# Mutating a minibinder against a DUF6935 domain

The target is a DUF6935 domain-containing protein from Clostridia.

Target sequence: MNTFQFQTLPKNVEELKAYPLSTPHASAALLILAFCRYVENKEDGLAMLDYLNGPANLSNMDKQFLRDRFIDKPYLPFSYFRGATPDNNYTPSQPYTIDVYDWVYTMEQGYTKVFLQSGGADSQRPVILRQKGNEHFVWEYAGIVSGIRIPKKDDPWA

Starting minibinder: MTLLEYAKSQYPSAQYLSMDNGLEELSFKIPSDKIDEFKNSDLYKAIEEEFGVDEDGDATDDATSFAFFGKDPQDPNTRTYEVYRKRRKQ

In silico complex, binder last:
Amino acid sequence: MNTFQFQTLPKNVEELKAYPLSTPHASAALLILAFCRYVENKEDGLAMLDYLNGPANLSNMDKQFLRDRFIDKPYLPFSYFRGATPDNNYTPSQPYTIDVYDWVYTMEQGYTKVFLQSGGADSQRPVILRQKGNEHFVWEYAGIVSGIRIPKKDDPWA
Amino acid sequence: MTLLEYAKSQYPSAQYLSMDNGLEELSFKIPSDKIDEFKNSDLYKAIEEEFGVDEDGDATDDATSFAFFGKDPQDPNTRTYEVYRKRRKQ
């Protein structure tokens, strides 16, 4: 397990580039930061996601998928920070802390699967990273945008 | 017939993995142009019932299960369907 802490959240690609892409775990943590920006400013978030997606960039299908999965769910990426739960409306502990878990099995050469834990899910969610040289880029992220509980403030039965 | 045997009868790549993080995974490769056909199949309905996921791949109950169609590293015209649940049954 690798733990990453951030005093502030990056708002653009230039600030995001202060962090290395040297491990699959680091890149998975940065993906959460990019999604946090996406729900606040779509254009800035997409630029950060394009950077993390590496040479492939996001396709139009990727962009539509993100729009569809994040509609009315600005809380979703914040749910992956330590201390963020439905009961506190996904308010993270400070500093912003992300734990990235190892997967003991292997993938195809150059690909690595890691897991993230949301405070709004009972199961860990996978991210797949693809290596290019000494850097790791996001290959697959659909699992982390699935099935996260709504926050207490949005729950009509709360 | 187990759900894995059923899946293999239609998708020979089907695999079932019980993981050390407490998750179970059923996965297999599907041609991208066959995804809609798969989603309308009896196999897909059986998977949804067994794993407790809806048609969007979200848990039908308390956020324990999930599913998605991922990209296949080896073939851009193929997707990898992955469905996960916690190992324990009630």
């Amino acid at each position: 397990m690798n733990t990453f802490q951030f005093q502030t959240l990056p708002k653009n690609v230039e600030e995001l580039k202060a962090y290395p892409l040297s491990t699959p775990h680091a890149s998975a943590a940065l993906l959460i930061l990019a999604f946090c920006r996406y729900v606040e400013n779509k254009e800035d978030g997409l630029a950060m996601l394009d950077y993390l997606n590496g040479p492939a960039n996001l396709s139009n299908m990727d962009k539509q998928f993100l729009r569809d999965r994040f509609i009315d769910k600005p809380y979703l990426p914040f749910s992956y920070f330590r201390g963020a739960t439905p009961d506190n409306n996904y308010t993270p502990s400070q500093p912003y802390t992300i734990d990235v878990y190892d997967w003991v099995y292997t993938m195809e050469q150059g690909y690595t699967k890691v897991f993230l834990q949301s405070g709004g899910a009972d199961s860990q969610r996978p991210v797949i990273l693809r290596q290019k040289g000494n850097e790791h880029f996001v290959w697959e992220y659909a699992g982390i945008v699935s099935g996260i509980r709504i926050p207490k403030k949005d729950d009509p039965w709360a | 017939m187990t759900l894995l045997e059923y899946a293999k009868s239609q998708y020979p790549s089907a695999q079932y993995l019980s993981m050390d993080n407490g998750l179970e995974e059923l996965s297999f490769k599907i041609p991208s142009d066959k995804i809609d056909e798969f989603k309308n199949s009896d196999l897909y309905k059986a998977i949804e019932e067994e794993f407790g996921v809806d048609e969007d791949g979200d848990a039908t109950d308390d956020a324990t299960s999930f599913a998605f169609f991922g990209k296949d590293p080896q073939d851009p015209n193929t997707r990898t369907y992955e469905v996960y649940r916690k190992r324990r049954k009630q």

All structures and binding outcomes here are computed predictions, not measurements.

1. The first variant is D20V/D58E, in the binder's loops. D20 rests against the target's V104, while D58 forms a salt bridge with target R69 and hydrogen-bonds to the backbone of G147. The prediction is essentially level, so the starting design stays. V20 finds no steady partner, but E58 preserves both polar interactions and reaches target S146, suggesting that either acid can serve here.

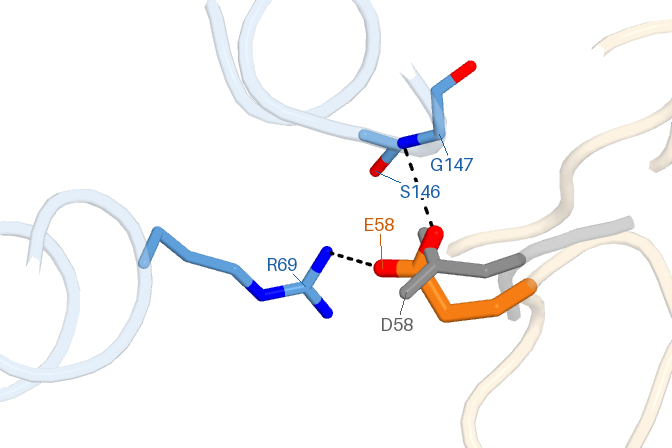
D58E beside target R69, S146 and G147, with the old side chain in gray, the new one in orange and target residues in blue. These views use one predicted model apiece and draw its polar contacts as dashes; the text counts only contacts that most of the models share.

2. In F66W/P73E, the binder gives up F66, a strand residue lying against target R125 and P126, and P73, a loop residue touching target E108 and Y111. The variant comes out far behind in the prediction, with no reliable bound arrangement. Tryptophan may be too bulky, or glutamate may be repelled by E108; the pair cannot tell us which.

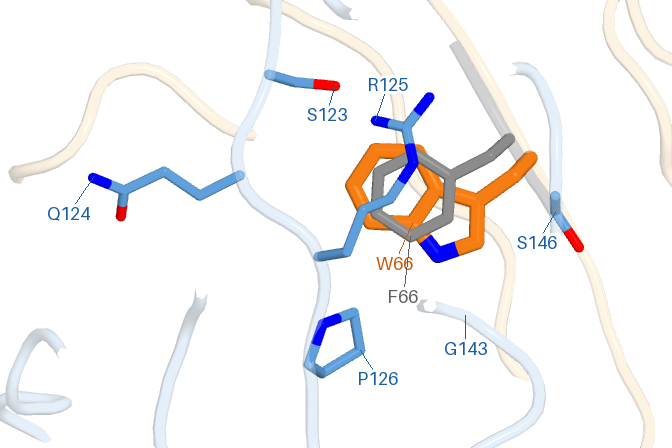
F66W with the target's S123 to P126 stretch, G143 and S146.

3. F66M/F68H replaces both phenylalanines of the binder's third strand. They share target P126, and F68 also covers A142 and G143. The modelled interaction gets much weaker, and again no dependable complex emerges. Flexible methionine and smaller, more polar histidine may be poor substitutes for broad rings on this surface.

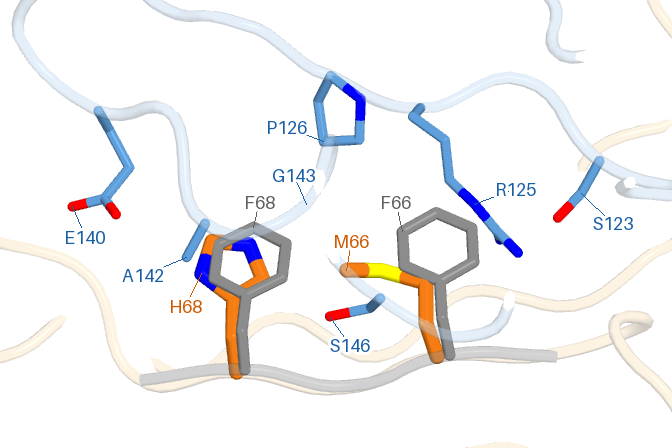
F66M/F68H near target R125, P126, A142 and G143.

4. D72E lengthens a binder loop acid that sits near a like charge, target E108. This variant falls far behind in the prediction. E72 remains close to E108, and elsewhere binder D62 no longer sits near target D122. These contacts do not explain so large a drop.

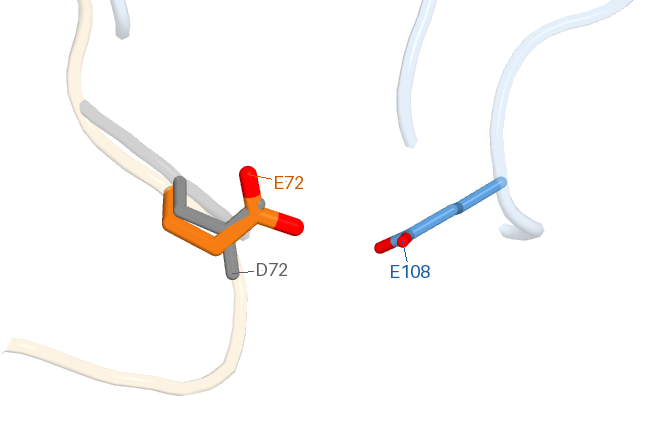
D72E next to target E108.

5. Y84, on the binder's fourth strand, hydrogen-bonds to target K113 and leans on P126. With Y84W, the modelled interaction becomes much weaker and the binder's placement is uncertain. Tryptophan lacks the hydroxyl and has a wider ring system, so it probably cannot reproduce tyrosine's fit.

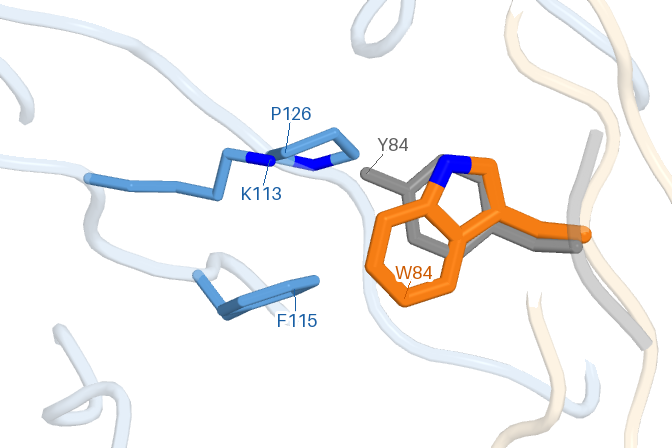
Y84W with target K113, F115 and P126.

6. D58S/F68M removes the binder acid paired with target R69 and the ring spanning target P126, A142 and G143. The result is far behind in the prediction. S58 still hydrogen-bonds to the G147 backbone but cannot form the salt bridge, and M68 touches only P126. Either loss could be responsible.

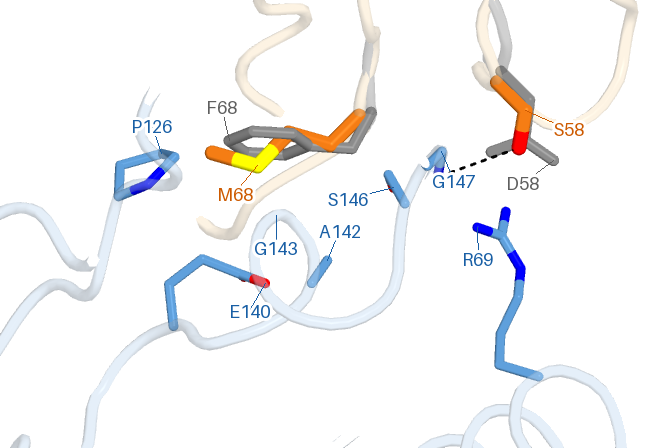
F68M/D58S with target R69, P126, A142, G143 and G147.

7. F66Y/F68Y adds a hydroxyl to each of the binder rings flanking target P126. It comes out ahead in the prediction and becomes the best design so far. Y66 hydrogen-bonds to the backbone of target Q124 and extends its packing to Q124 and S146, while Y68 keeps the phenylalanine's contacts. Elsewhere, binder Q74 meets target E108, and binder D56 loses its backbone hydrogen bond to R69. Keeping the rings while adding a polar anchor plausibly helps, though neither mutation is tested alone.

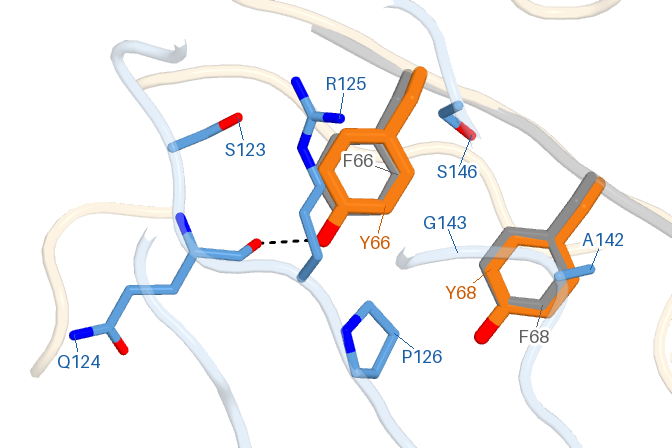
F66Y/F68Y among target Q124, R125, P126, A142, G143 and S146.

8. Next, on the double-tyrosine design, comes A63P/Y68Q. Binder A63 nestles against target A121 and R149 and shares a backbone hydrogen bond with D122; Y68 covers P126, A142 and G143. The modelled interaction weakens sharply, leaving no trustworthy docking position. Proline restricts the backbone and has no amide hydrogen to donate, while glutamine removes the ring, so both are suspects.

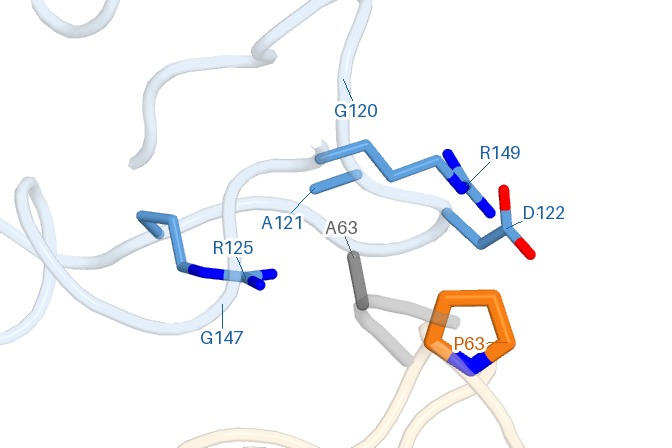
A63P near target A121, D122 and R149.

9. N21E/K29E makes the binder more negative. Loop residue N21 hydrogen-bonds to target Q124, and strand residue K29 only grazes target E108. The variant lands far behind in the prediction. Neither glutamate holds a steady contact, and binder Q74 leaves E108, although Y66 and Y68 gain packing on target G143 and E140, respectively. The charge reversal near E108 may contribute.

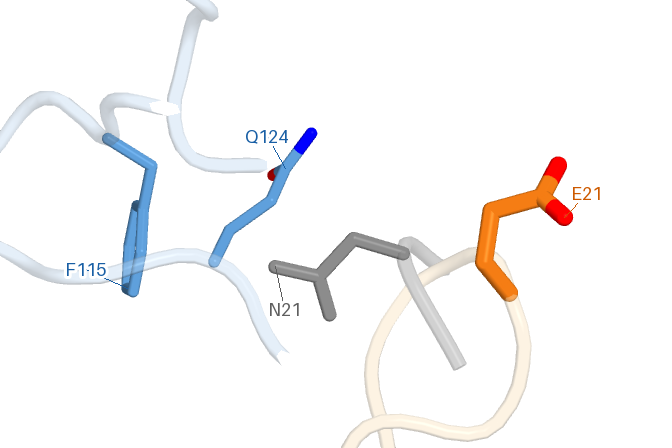
N21E beside target F115 and Q124.

10. Binder strand residues E25 and E82 both form salt bridges with target K113. E25D/E82R shortens one and reverses the charge of the other. The modelled interaction gets much weaker. D25 hardly reaches K113, and R82 pairs with target E140 but puts a positive charge beside the lysine. Binder D62 also loses its salt bridge to target R149. Leaving K113 without a good acidic partner is a likely cost.

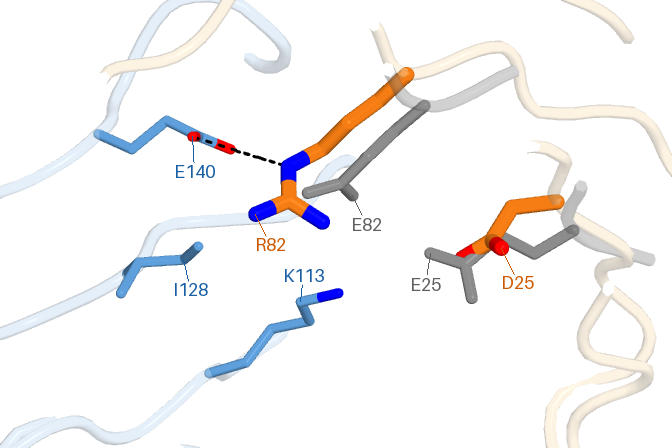
E82R/E25D with target K113, I128 and E140.

11. N21S shortens the binder side chain that hydrogen-bonds to target Q124. The modelled interaction gets stronger, and this is now the best design so far. S21 only brushes Q124, while binder Y66 gains packing on target G143 and Y68 on E140. A small neutral residue may let the binder settle better, but the same packing gains appear with N21E/K29E, so they are not a full explanation.

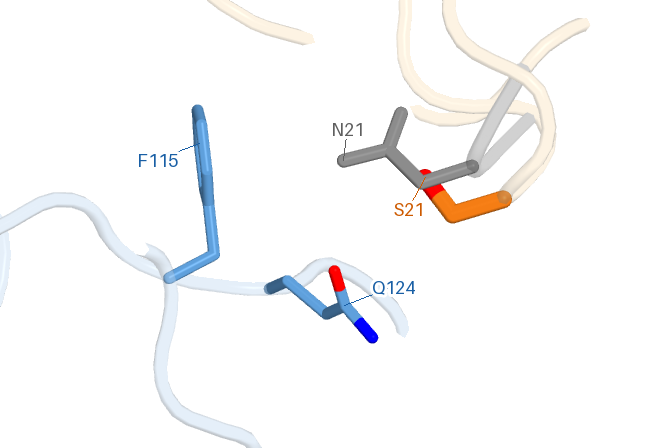
N21S beside target F115 and Q124.

12. S18A removes a hydroxyl from the binder's first strand, where S18 hydrogen-bonds through its backbone to target Y105. The prediction hardly moves, and serine stays. A18 makes the same bond, as expected for a contact that does not use the side chain.

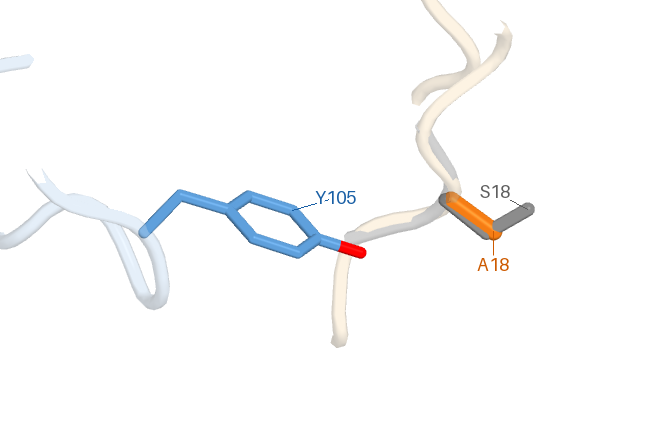
S18A next to target Y105.

13. E48L swaps an acid for a hydrophobic residue on the binder's third helix, at a position with no lasting target contact. The variant comes out about even in the prediction and is not kept. Leucine finds no partner either, which probably explains the indifference.

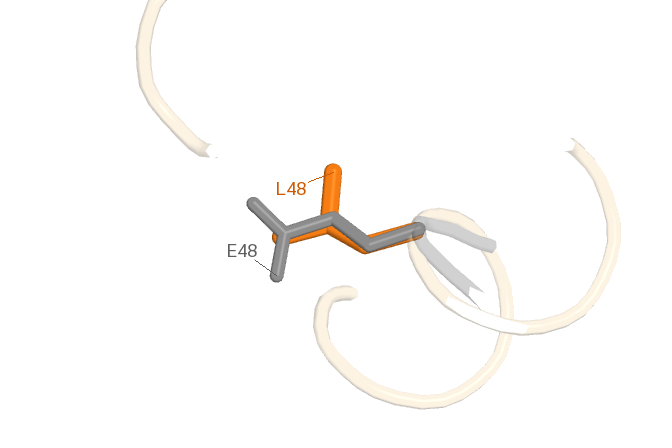
E48L, with no target residue close enough to be drawn.

14. E25A trims away one of the binder acids paired with target K113. This design comes out behind in the prediction. A25 makes no steady contact, and binder Y68 slips off target E140. With E82 still present, the result suggests that the salt bridge from E25 matters in its own right.

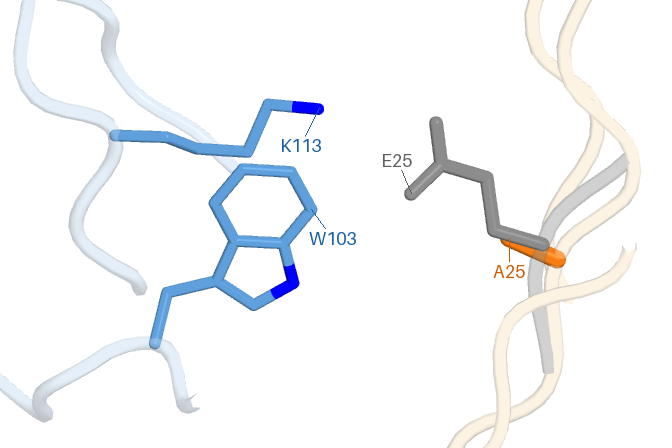
E25A with target W103 and K113.

15. P73E returns on its own, replacing the binder proline that rests on target E108 and Y111. The modelled interaction gets weaker. E73 packs against target M107 and Y111 and makes a backbone hydrogen bond to Y111, but it brings negative charge near E108, and binder K71 loses a backbone hydrogen bond to target W139. Repulsion and a looser loop may outweigh the new contacts.

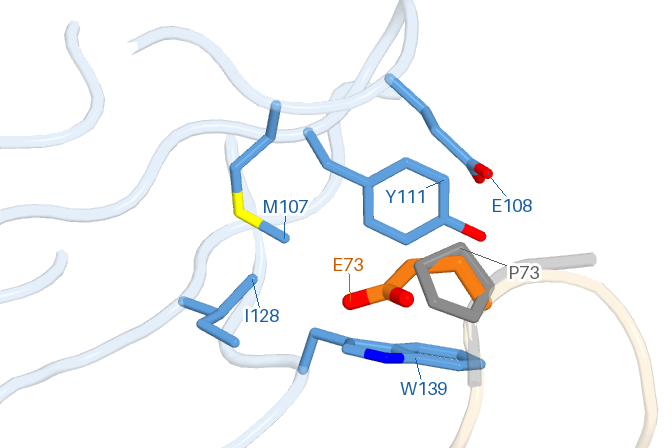
P73E among target M107, E108, Y111 and W139.

16. L17M/S21D changes binder L17, which lies against target W103 and Y105, and S21, which just reaches target Q124. The pair ends up behind in the prediction. Both new residues keep the same contacts, so the cause is unclear, though this is the second variant with an acid at position 21 to lose ground.

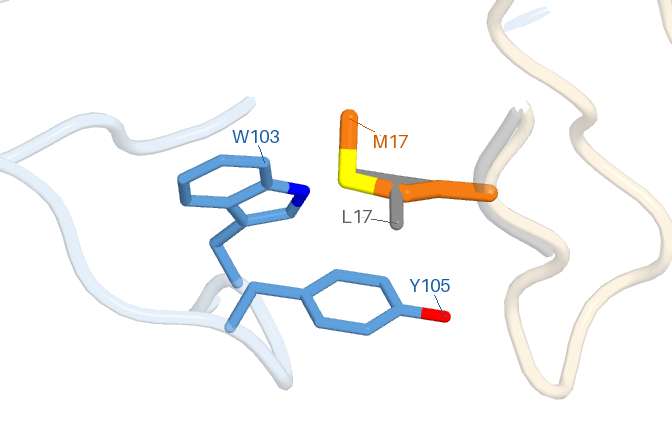
L17M against target W103 and Y105.

17. M19D puts a charge on the binder's first strand, where M19 packs against target W103 and F115. The modelled interaction is about unchanged, and methionine stays. D19 only skims W103 and V104, but binder E25 now touches W103 and binder K86 touches target D122, which may compensate.

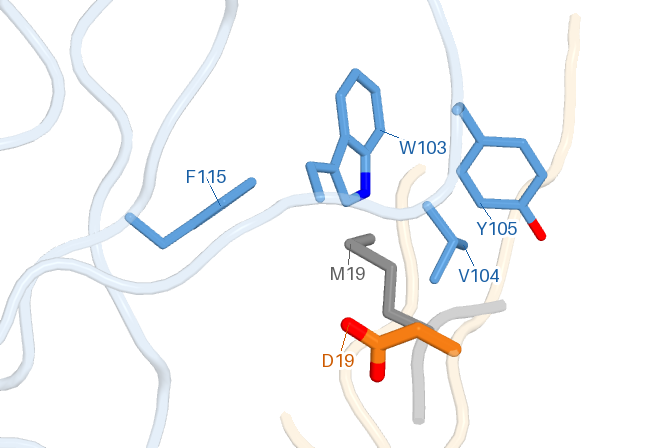
M19D with target W103, V104, Y105 and F115.

The best design overall is variant 11, carrying N21S/F66Y/F68Y. It comes out far ahead of the start in the prediction, with a confidently modelled interface.

Final sequence: MTLLEYAKSQYPSAQYLSMDSGLEELSFKIPSDKIDEFKNSDLYKAIEEEFGVDEDGDATDDATSYAYFGKDPQDPNTRTYEVYRKRRKQ

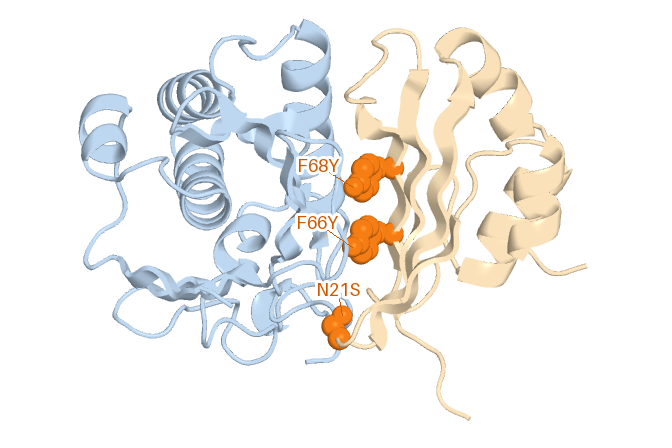
The final complex, with the target in pale blue, the binder in pale orange and side chains that differ from the start as orange spheres.

The predictions favor aromatic rings around the target's P126. Tyrosines at binder positions 66 and 68 do best among the combinations tried, covering the surface from Q124 to G143, and Y84 links P126 to K113. Variants with tryptophan at 66 or 84, methionine at 66, or histidine, methionine or glutamine at 68 all fall far behind, although only Y84W is tested alone.

Around these rings, the models favor acids facing the target's positive charges: binder E25 and E82 at K113, and aspartate or glutamate at 58 for R69. Binder D62 also pairs with R149, but is never mutated. Extra acid is not favored everywhere: near target E108, the predictions argue for keeping binder P73 and the short D72, and against glutamate at either position.

Small, neutral serine is the predicted preference at binder position 21. A63 and L17 are worth retaining for their contacts with target D122 and with W103 and Y105, respectively, though the evidence comes from paired mutations. Binder positions 18, 19, 20 and 48 appear to tolerate the substitutions tried, with no predicted gain.